User: The target is a galectin from Siluroidei: MPLPHGVYDKMLITIQAEPRPSAQRFAINLCKNKDIAFHLNPRFEENGHTVIVRNTMLNNVWGAEERAASSFPFVRGKPFEVKILCTQNEFKVAVNKTHLLEYKHRVRELNQINHLTVIDDVKLISVNVETLN

The starting minibinder is: GPLTLEEQMKKLNELIKEANKIAEEYEKKGYEPADVALVIRRGGEAEEIEVPESEGTLVIEQRIDPEDEDSLSFLLVLVLRKKKEQ

Co-folded model of the target and the binder:
């Protein structure tokens, strides 16, 4: 992931991936060194329900979770496309070309959010980065 | 010479595809992918991630352009676990 100056306004990250057939959860993280600025965590099974948990981790301490009701567009065994757009004030997330959620920046030093991780029960297919305009 | 961003992304995506091909070969041997971790960052040292002890761990660590210290580096870890037979 080319984050040479961290994330920035109008930066668009496109991830193509496929949840494993037995997936329980996966995460896409945008990280400032050891801190997780944006943890995007779809869970296929939590107390009988699906949920997309979003949070930030600073100094190994998780902040308040955002779980607000929305659609759950991820299907085990079916490829998906996630687009994460960085704006001055928030990350905007679309899945399969449909807007899903927004996450206001808690880590405001955008140029220090310097790497991307994709982890857990997902097969990674591709990652692309571009600047809109 | 230094690679453009587009060329760096193309090389990264080729390596992702190759890692998936290797995982498919292990699935034919009765393994299943249990975990994936991809770390992508600009320049410097590749970031170390903690790799759990397990059967079948594939680690690929590369700088996309070895002549350009500011190019992408990545660490891809695939954890493969032998399927439980039923």
């Amino acid at each position: 992931m080319p984050l040479p100056h961290g994330v920035y306004d109008k930066m668009l990250i496109t991830i193509q991936a496929e949840p494993r057939p037995s997936a329980q959860r996966f995460a896409i993280n945008l990280c400032k060194n050891k801190d997780i600025a944006f943890h995007l965590n779809p869970r296929f099974e939590e107390n009988g329900h699906t949920v997309i948990v979003r949070n930030t981790m600073l100094n190994n301490v998780w902040g308040a979770e955002e779980r607000a009701a929305s659609s759950f567009p991820f299907v085990r065994g079916k490829p998906f496309e996630v687009k994460i757009l960085c704006t001055q004030n928030e990350f905007k997330v679309a899945v399969n070309k449909t807007h899903l959620l927004e996450y206001k920046h808690r880590v405001r030093e955008l140029n220090q959010i310097n790497h991307l991780t994709v982890i857990d029960d997902v097969k990674l297919i591709s990652v692309n980065v571009e600047t809109l305009n | 010479g230094p690679l453009t961003l587009e060329e760096q992304m193309k090389k990264l995506n080729e390596l992702i595809k190759e890692a998936n091909k290797i995982a498919e070969e292990y699935e034919k041997k009765g393994y299943e992918p249990a975990d994936v971790a991809l770390v992508i960052r600009r320049g410097g040292e590749a970031e170390e991630i903690e790799v759990p002890e397990s059967e079948g761990t594939l680690v690929i660590e590369q700088r996309i352009d070895p002549e350009d210290e500011d190019s992408l580096s990545f660490l891809l870890v695939l954890v493969l676990r032998k399927k439980k037979e039923q």

All structures and binding effects here come from computation, not experiment. What do the binder replacements A37M and L38I do?

Advisor: Together they are predicted to be neutral, so the starting design remains the parent. The binder shifts: M37 meets target T117, and position 38 trades its backbone hydrogen bond with target V118 for one with L116.

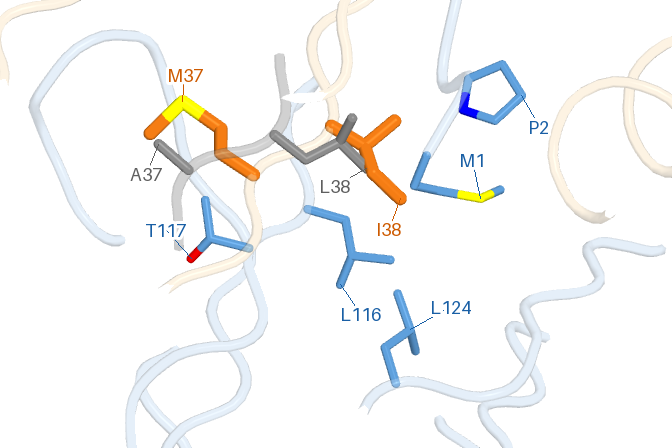
L38I and A37M near target L116, T117 and L124, old binder overlaid on the new pose, with old side chains gray, new ones orange and target residues blue. Each close-up shows one of several predicted models, with close polar atoms joined by dashes; some don't hold up in repeat predictions, and the text doesn't count them.

User: What about A37V with L72P?

Advisor: This candidate is predicted to be deleterious. V37 reaches target T117, but the binder shifts and its I40 loses a backbone bond to target L116. Position 72 has no stable contact either way, and neither replacement can be singled out.

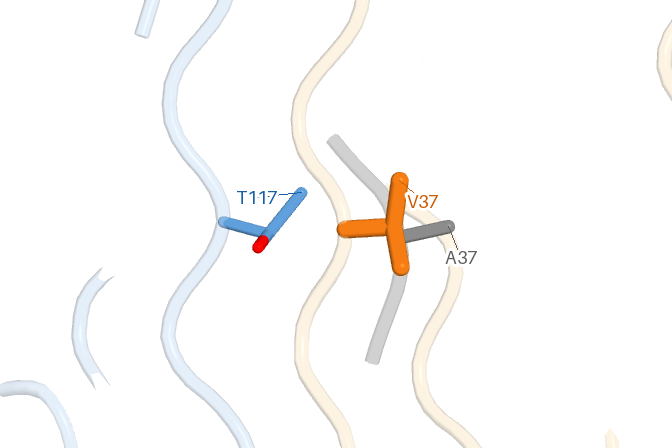
A37V beside target T117, old binder overlaid on the new pose.

User: And D70E?

Advisor: The predicted effect is neutral. Neither side chain at this loop position holds a contact with the target.

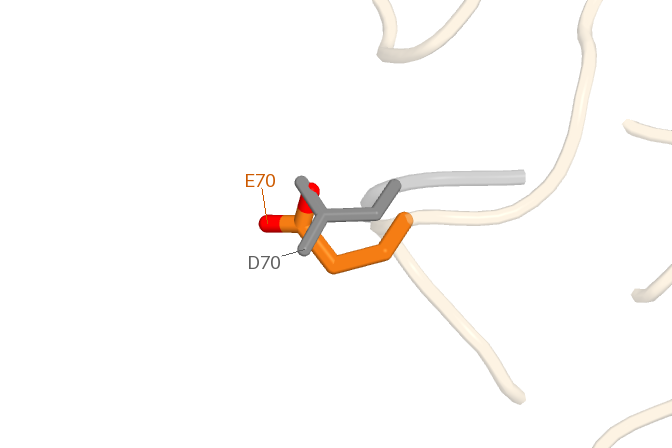
D70E, with no target residue nearby.

User: What does N13I do?

Advisor: It is predicted to diminish binding sharply. In the binder's helix, N13 lies against target S126 and hydrogen-bonds to the V127 backbone. Isoleucine's side chain cannot make that bond, which may explain why no reliable pose emerges.

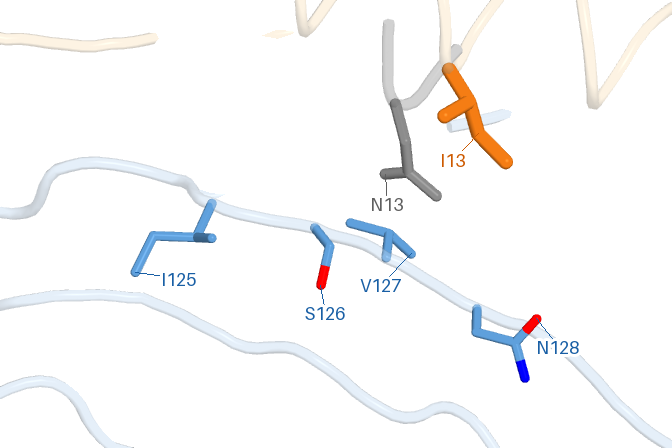
N13I near target I125 through N128.

User: How does V36D fare?

Advisor: It is predicted to be deleterious. In the binder's first strand, V36 nestles against target I119 and V122 and pairs with the D120 backbone. The candidate's placement is uncertain, but a carboxylate probably suits neither the nonpolar neighbours nor the acidic one.

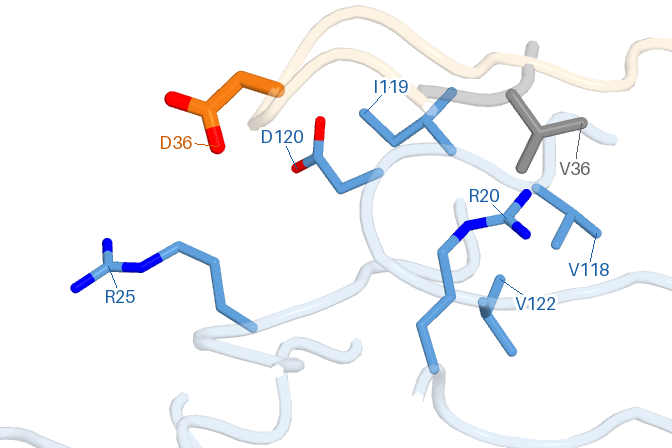
V36D overlaid on the parent's pose, near target I119, D120 and V122.

User: And N20L with E47D?

Advisor: The pair is predicted to be strongly deleterious. In the parent's helix, N20 touches target K123 and bonds to the L124 backbone, while binder E47, in a loop, has no lasting contact. Losing that bond is the likelier cause, though the candidate has no dependable pose.

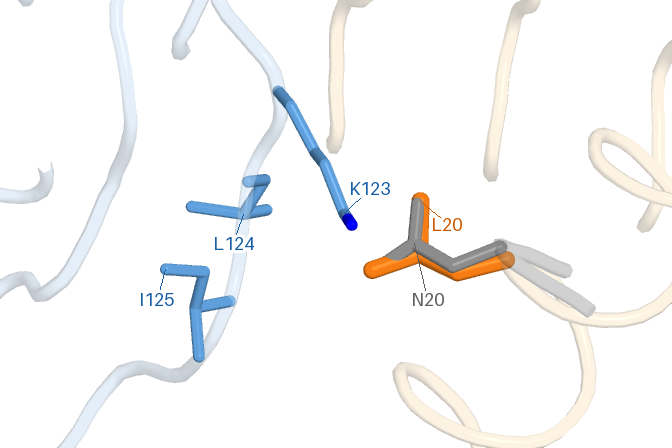
N20L overlaid on the parent's pose, near target K123, L124 and I125.

User: What about L38D?

Advisor: It is predicted to diminish binding. Binder L38 pairs with the target's V118 backbone and rests against L124. Aspartate keeps neither contact and the binder moves, suggesting that charge fits this nonpolar spot poorly.

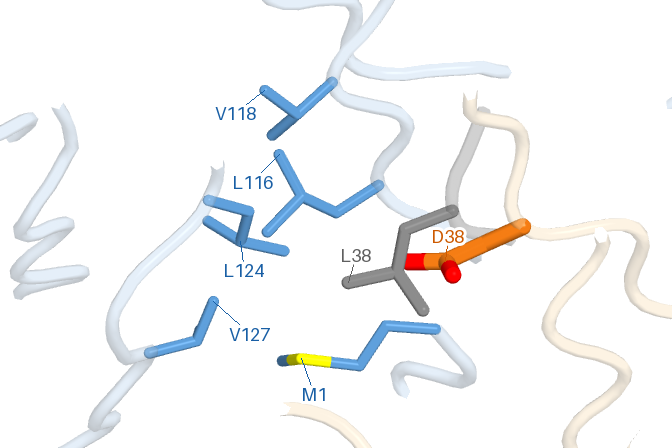
L38D near target V118, L124 and V127.

User: What happens with L5W and I16T?

Advisor: Binding is predicted to diminish greatly. In the parent's helix, L5 only grazes target V129, while I16 sits against target L124 and I125. The candidate cannot be placed reliably. A smaller, more polar threonine may weaken that nonpolar packing, though tryptophan's bulk could also contribute.

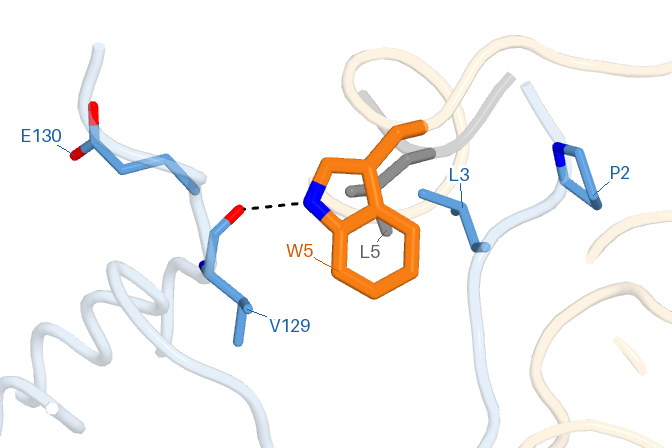
L5W near target P2, L3, V129 and E130.

User: And A34L with V39P?

Advisor: These are predicted to be deleterious. L34 gains a backbone bond to target D120 and P39 still touches target H115, but the pose shifts and binder I40 loses its bond to target L116. Proline may distort the pairing strand.

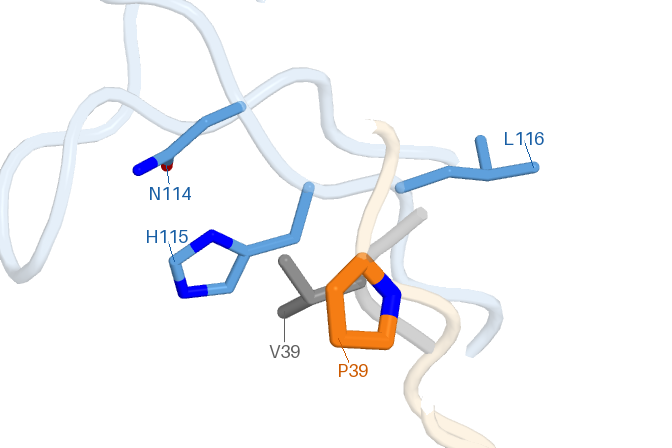
V39P near target N114, H115 and L116, old binder overlaid on the new pose.

User: What does R42F do?

Advisor: It is predicted to boost binding, and this candidate becomes the parent. In the loop after the strand, R42 leans on target P4. F42 instead settles against target M11 and N114 and forms a backbone bond with N114. The ring probably fits this partly nonpolar patch better, helping extend the backbone pairing.

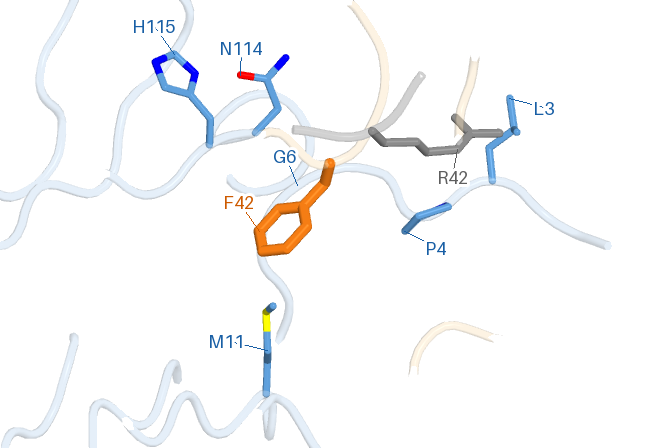
R42F near target P4, M11 and N114.

User: How about M9I with I40K?

Advisor: Binding is predicted to diminish. Position 9 in the binder's helix gives up target V127 and N128, keeping V129. I40's contacts with target L116 and V127 vanish, as does binder L38's backbone bond in the shifted pose. Lysine's charge may be unwelcome there, though M9I could contribute.

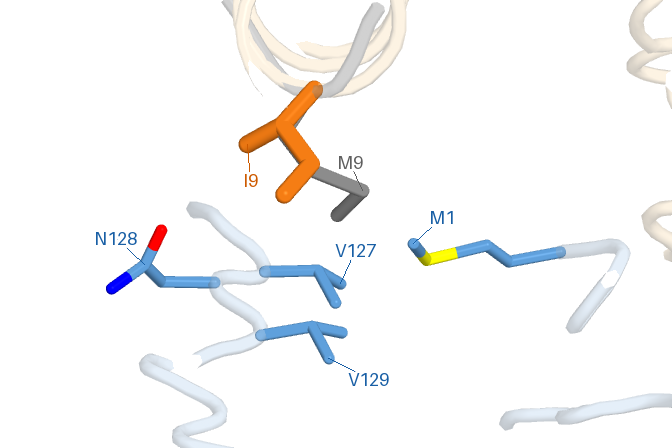
M9I near target V127, N128 and V129.

User: And Q8N with D35S?

Advisor: This candidate is predicted to be strongly beneficial and becomes the parent. Binder D35 sits near the negative charge of target D120, whereas S35 rests against that residue, plausibly relieving repulsion. Helix position 8 only grazes the target before and after, but its share is not isolated.

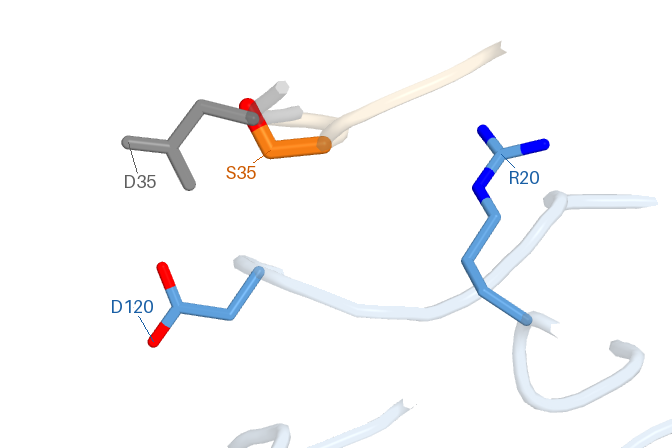
D35S near target R20 and D120.

User: What about T4Y with L38F?

Advisor: They are predicted to be deleterious. Y4 reaches target M1, and F38 keeps leucine's contacts while pressing on target V118. However, binder L12, I16 and S35 lose contact with target V127, S126 and D120, respectively. The larger ring may crowd the interface.

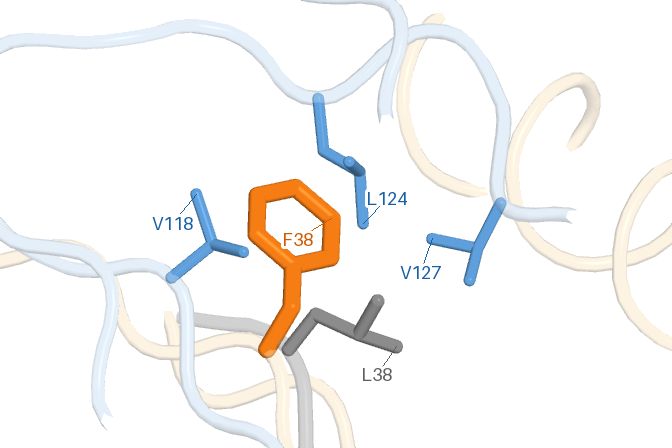
L38F near target V118, L124 and V127.

User: And A34I with S71D?

Advisor: The pair is predicted to boost binding and is carried forward. I34, like alanine, only brushes the target around R20 and D121, and D71 loses serine's faint contact with target L3. Neighbouring binder L72 now meets L3, but the contacts do not clearly explain the gain.

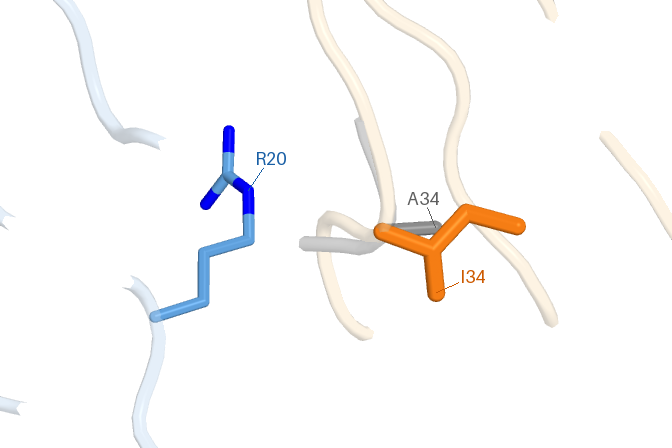
A34I beside target R20.

User: What does E45K do?

Advisor: It is predicted to be neutral. This loop position has no persistent target contact with either charge.

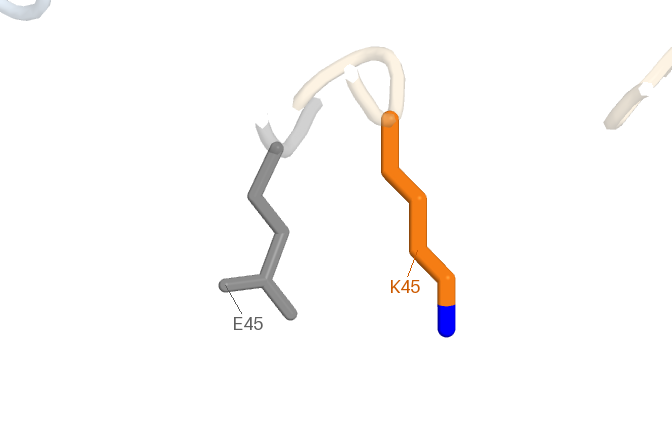
E45K, with no target residue nearby.

User: How do M9Q and F42L fare?

Advisor: They are predicted to diminish binding greatly. Q9 retains methionine's contacts and adds a bond to the target's V129 backbone. L42 keeps the backbone bond and touches target G6, but loses the ring's packing against H5, M11 and N114, probably the main cost.

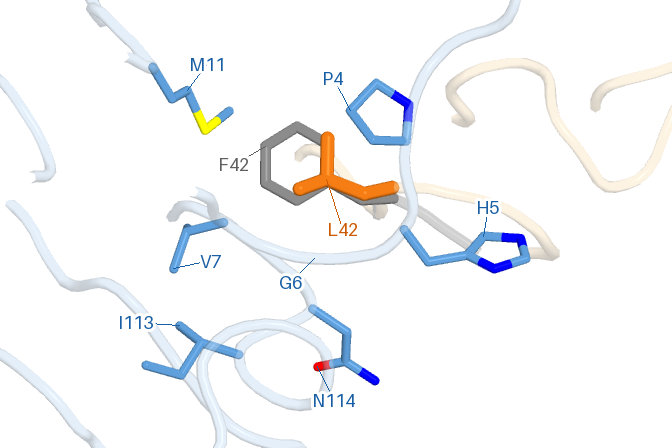
F42L near target H5, G6, M11 and N114.

User: And E47P with Q62A?

Advisor: The combination is predicted to be neutral. P47 rests on target H115, which glutamate only skims, while position 62 in the binder's second strand stays disengaged.

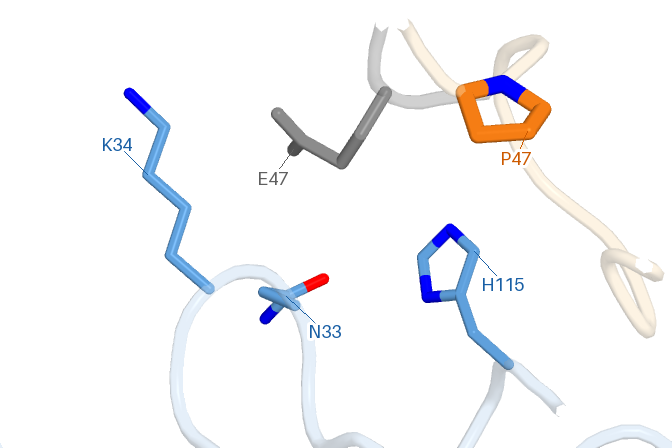
E47P near target N33, K34 and H115.

User: What about N13Q with I34F?

Advisor: This candidate is also predicted to be neutral. Q13 still touches target S126 and bonds to the backbone of I125 instead of V127, while binder F34 remains peripheral. The contrast with N13I suggests that a hydrogen-bonding amide matters here.

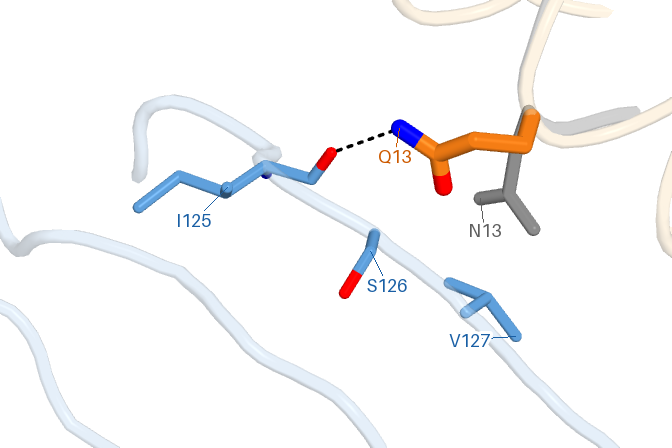
N13Q near target I125, S126 and V127.

User: Which design is best overall?

Advisor: The one carrying Q8N, A34I, D35S, R42F and S71D, which has a confidently modelled interface and is predicted to bind far better than the start: GPLTLEENMKKLNELIKEANKIAEEYEKKGYEPISVALVIRFGGEAEEIEVPESEGTLVIEQRIDPEDEDDLSFLLVLVLRKKKEQ

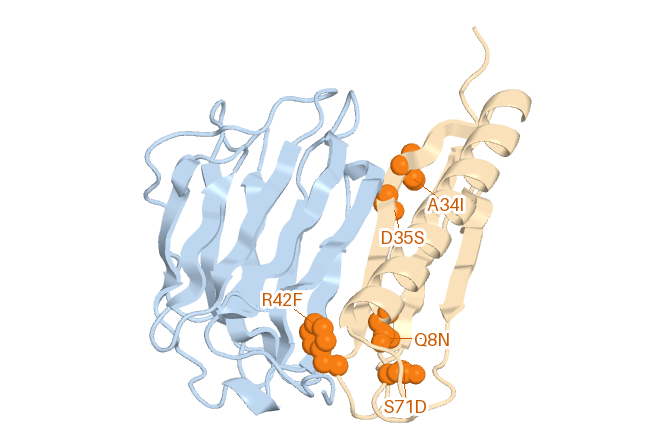
The final complex, target pale blue and binder pale orange, with side chains that differ from the start as orange spheres.

User: What does this target want from a binder?

Advisor: The predictions favor backbone pairing of binder positions 36, 38, 40 and 42 with target D120, V118, L116 and N114. They favor aliphatic side chains at 36, 38 and 40, phenylalanine at 42 against target M11, and probably a small uncharged residue at 35 beside target D120.

Alongside, the binder's helix covers target L124 through E130 with nonpolar L5, M9, L12 and I16, while amides at 13 and 20 hydrogen-bond to the target's backbone.

The predictions argue against aspartate at 36 or 38 and isoleucine at 13. Less certainly, because these replacements come in pairs, they disfavor threonine at 16, leucine at 20 or 42, a bulky ring at 38, proline at 39 and lysine at 40.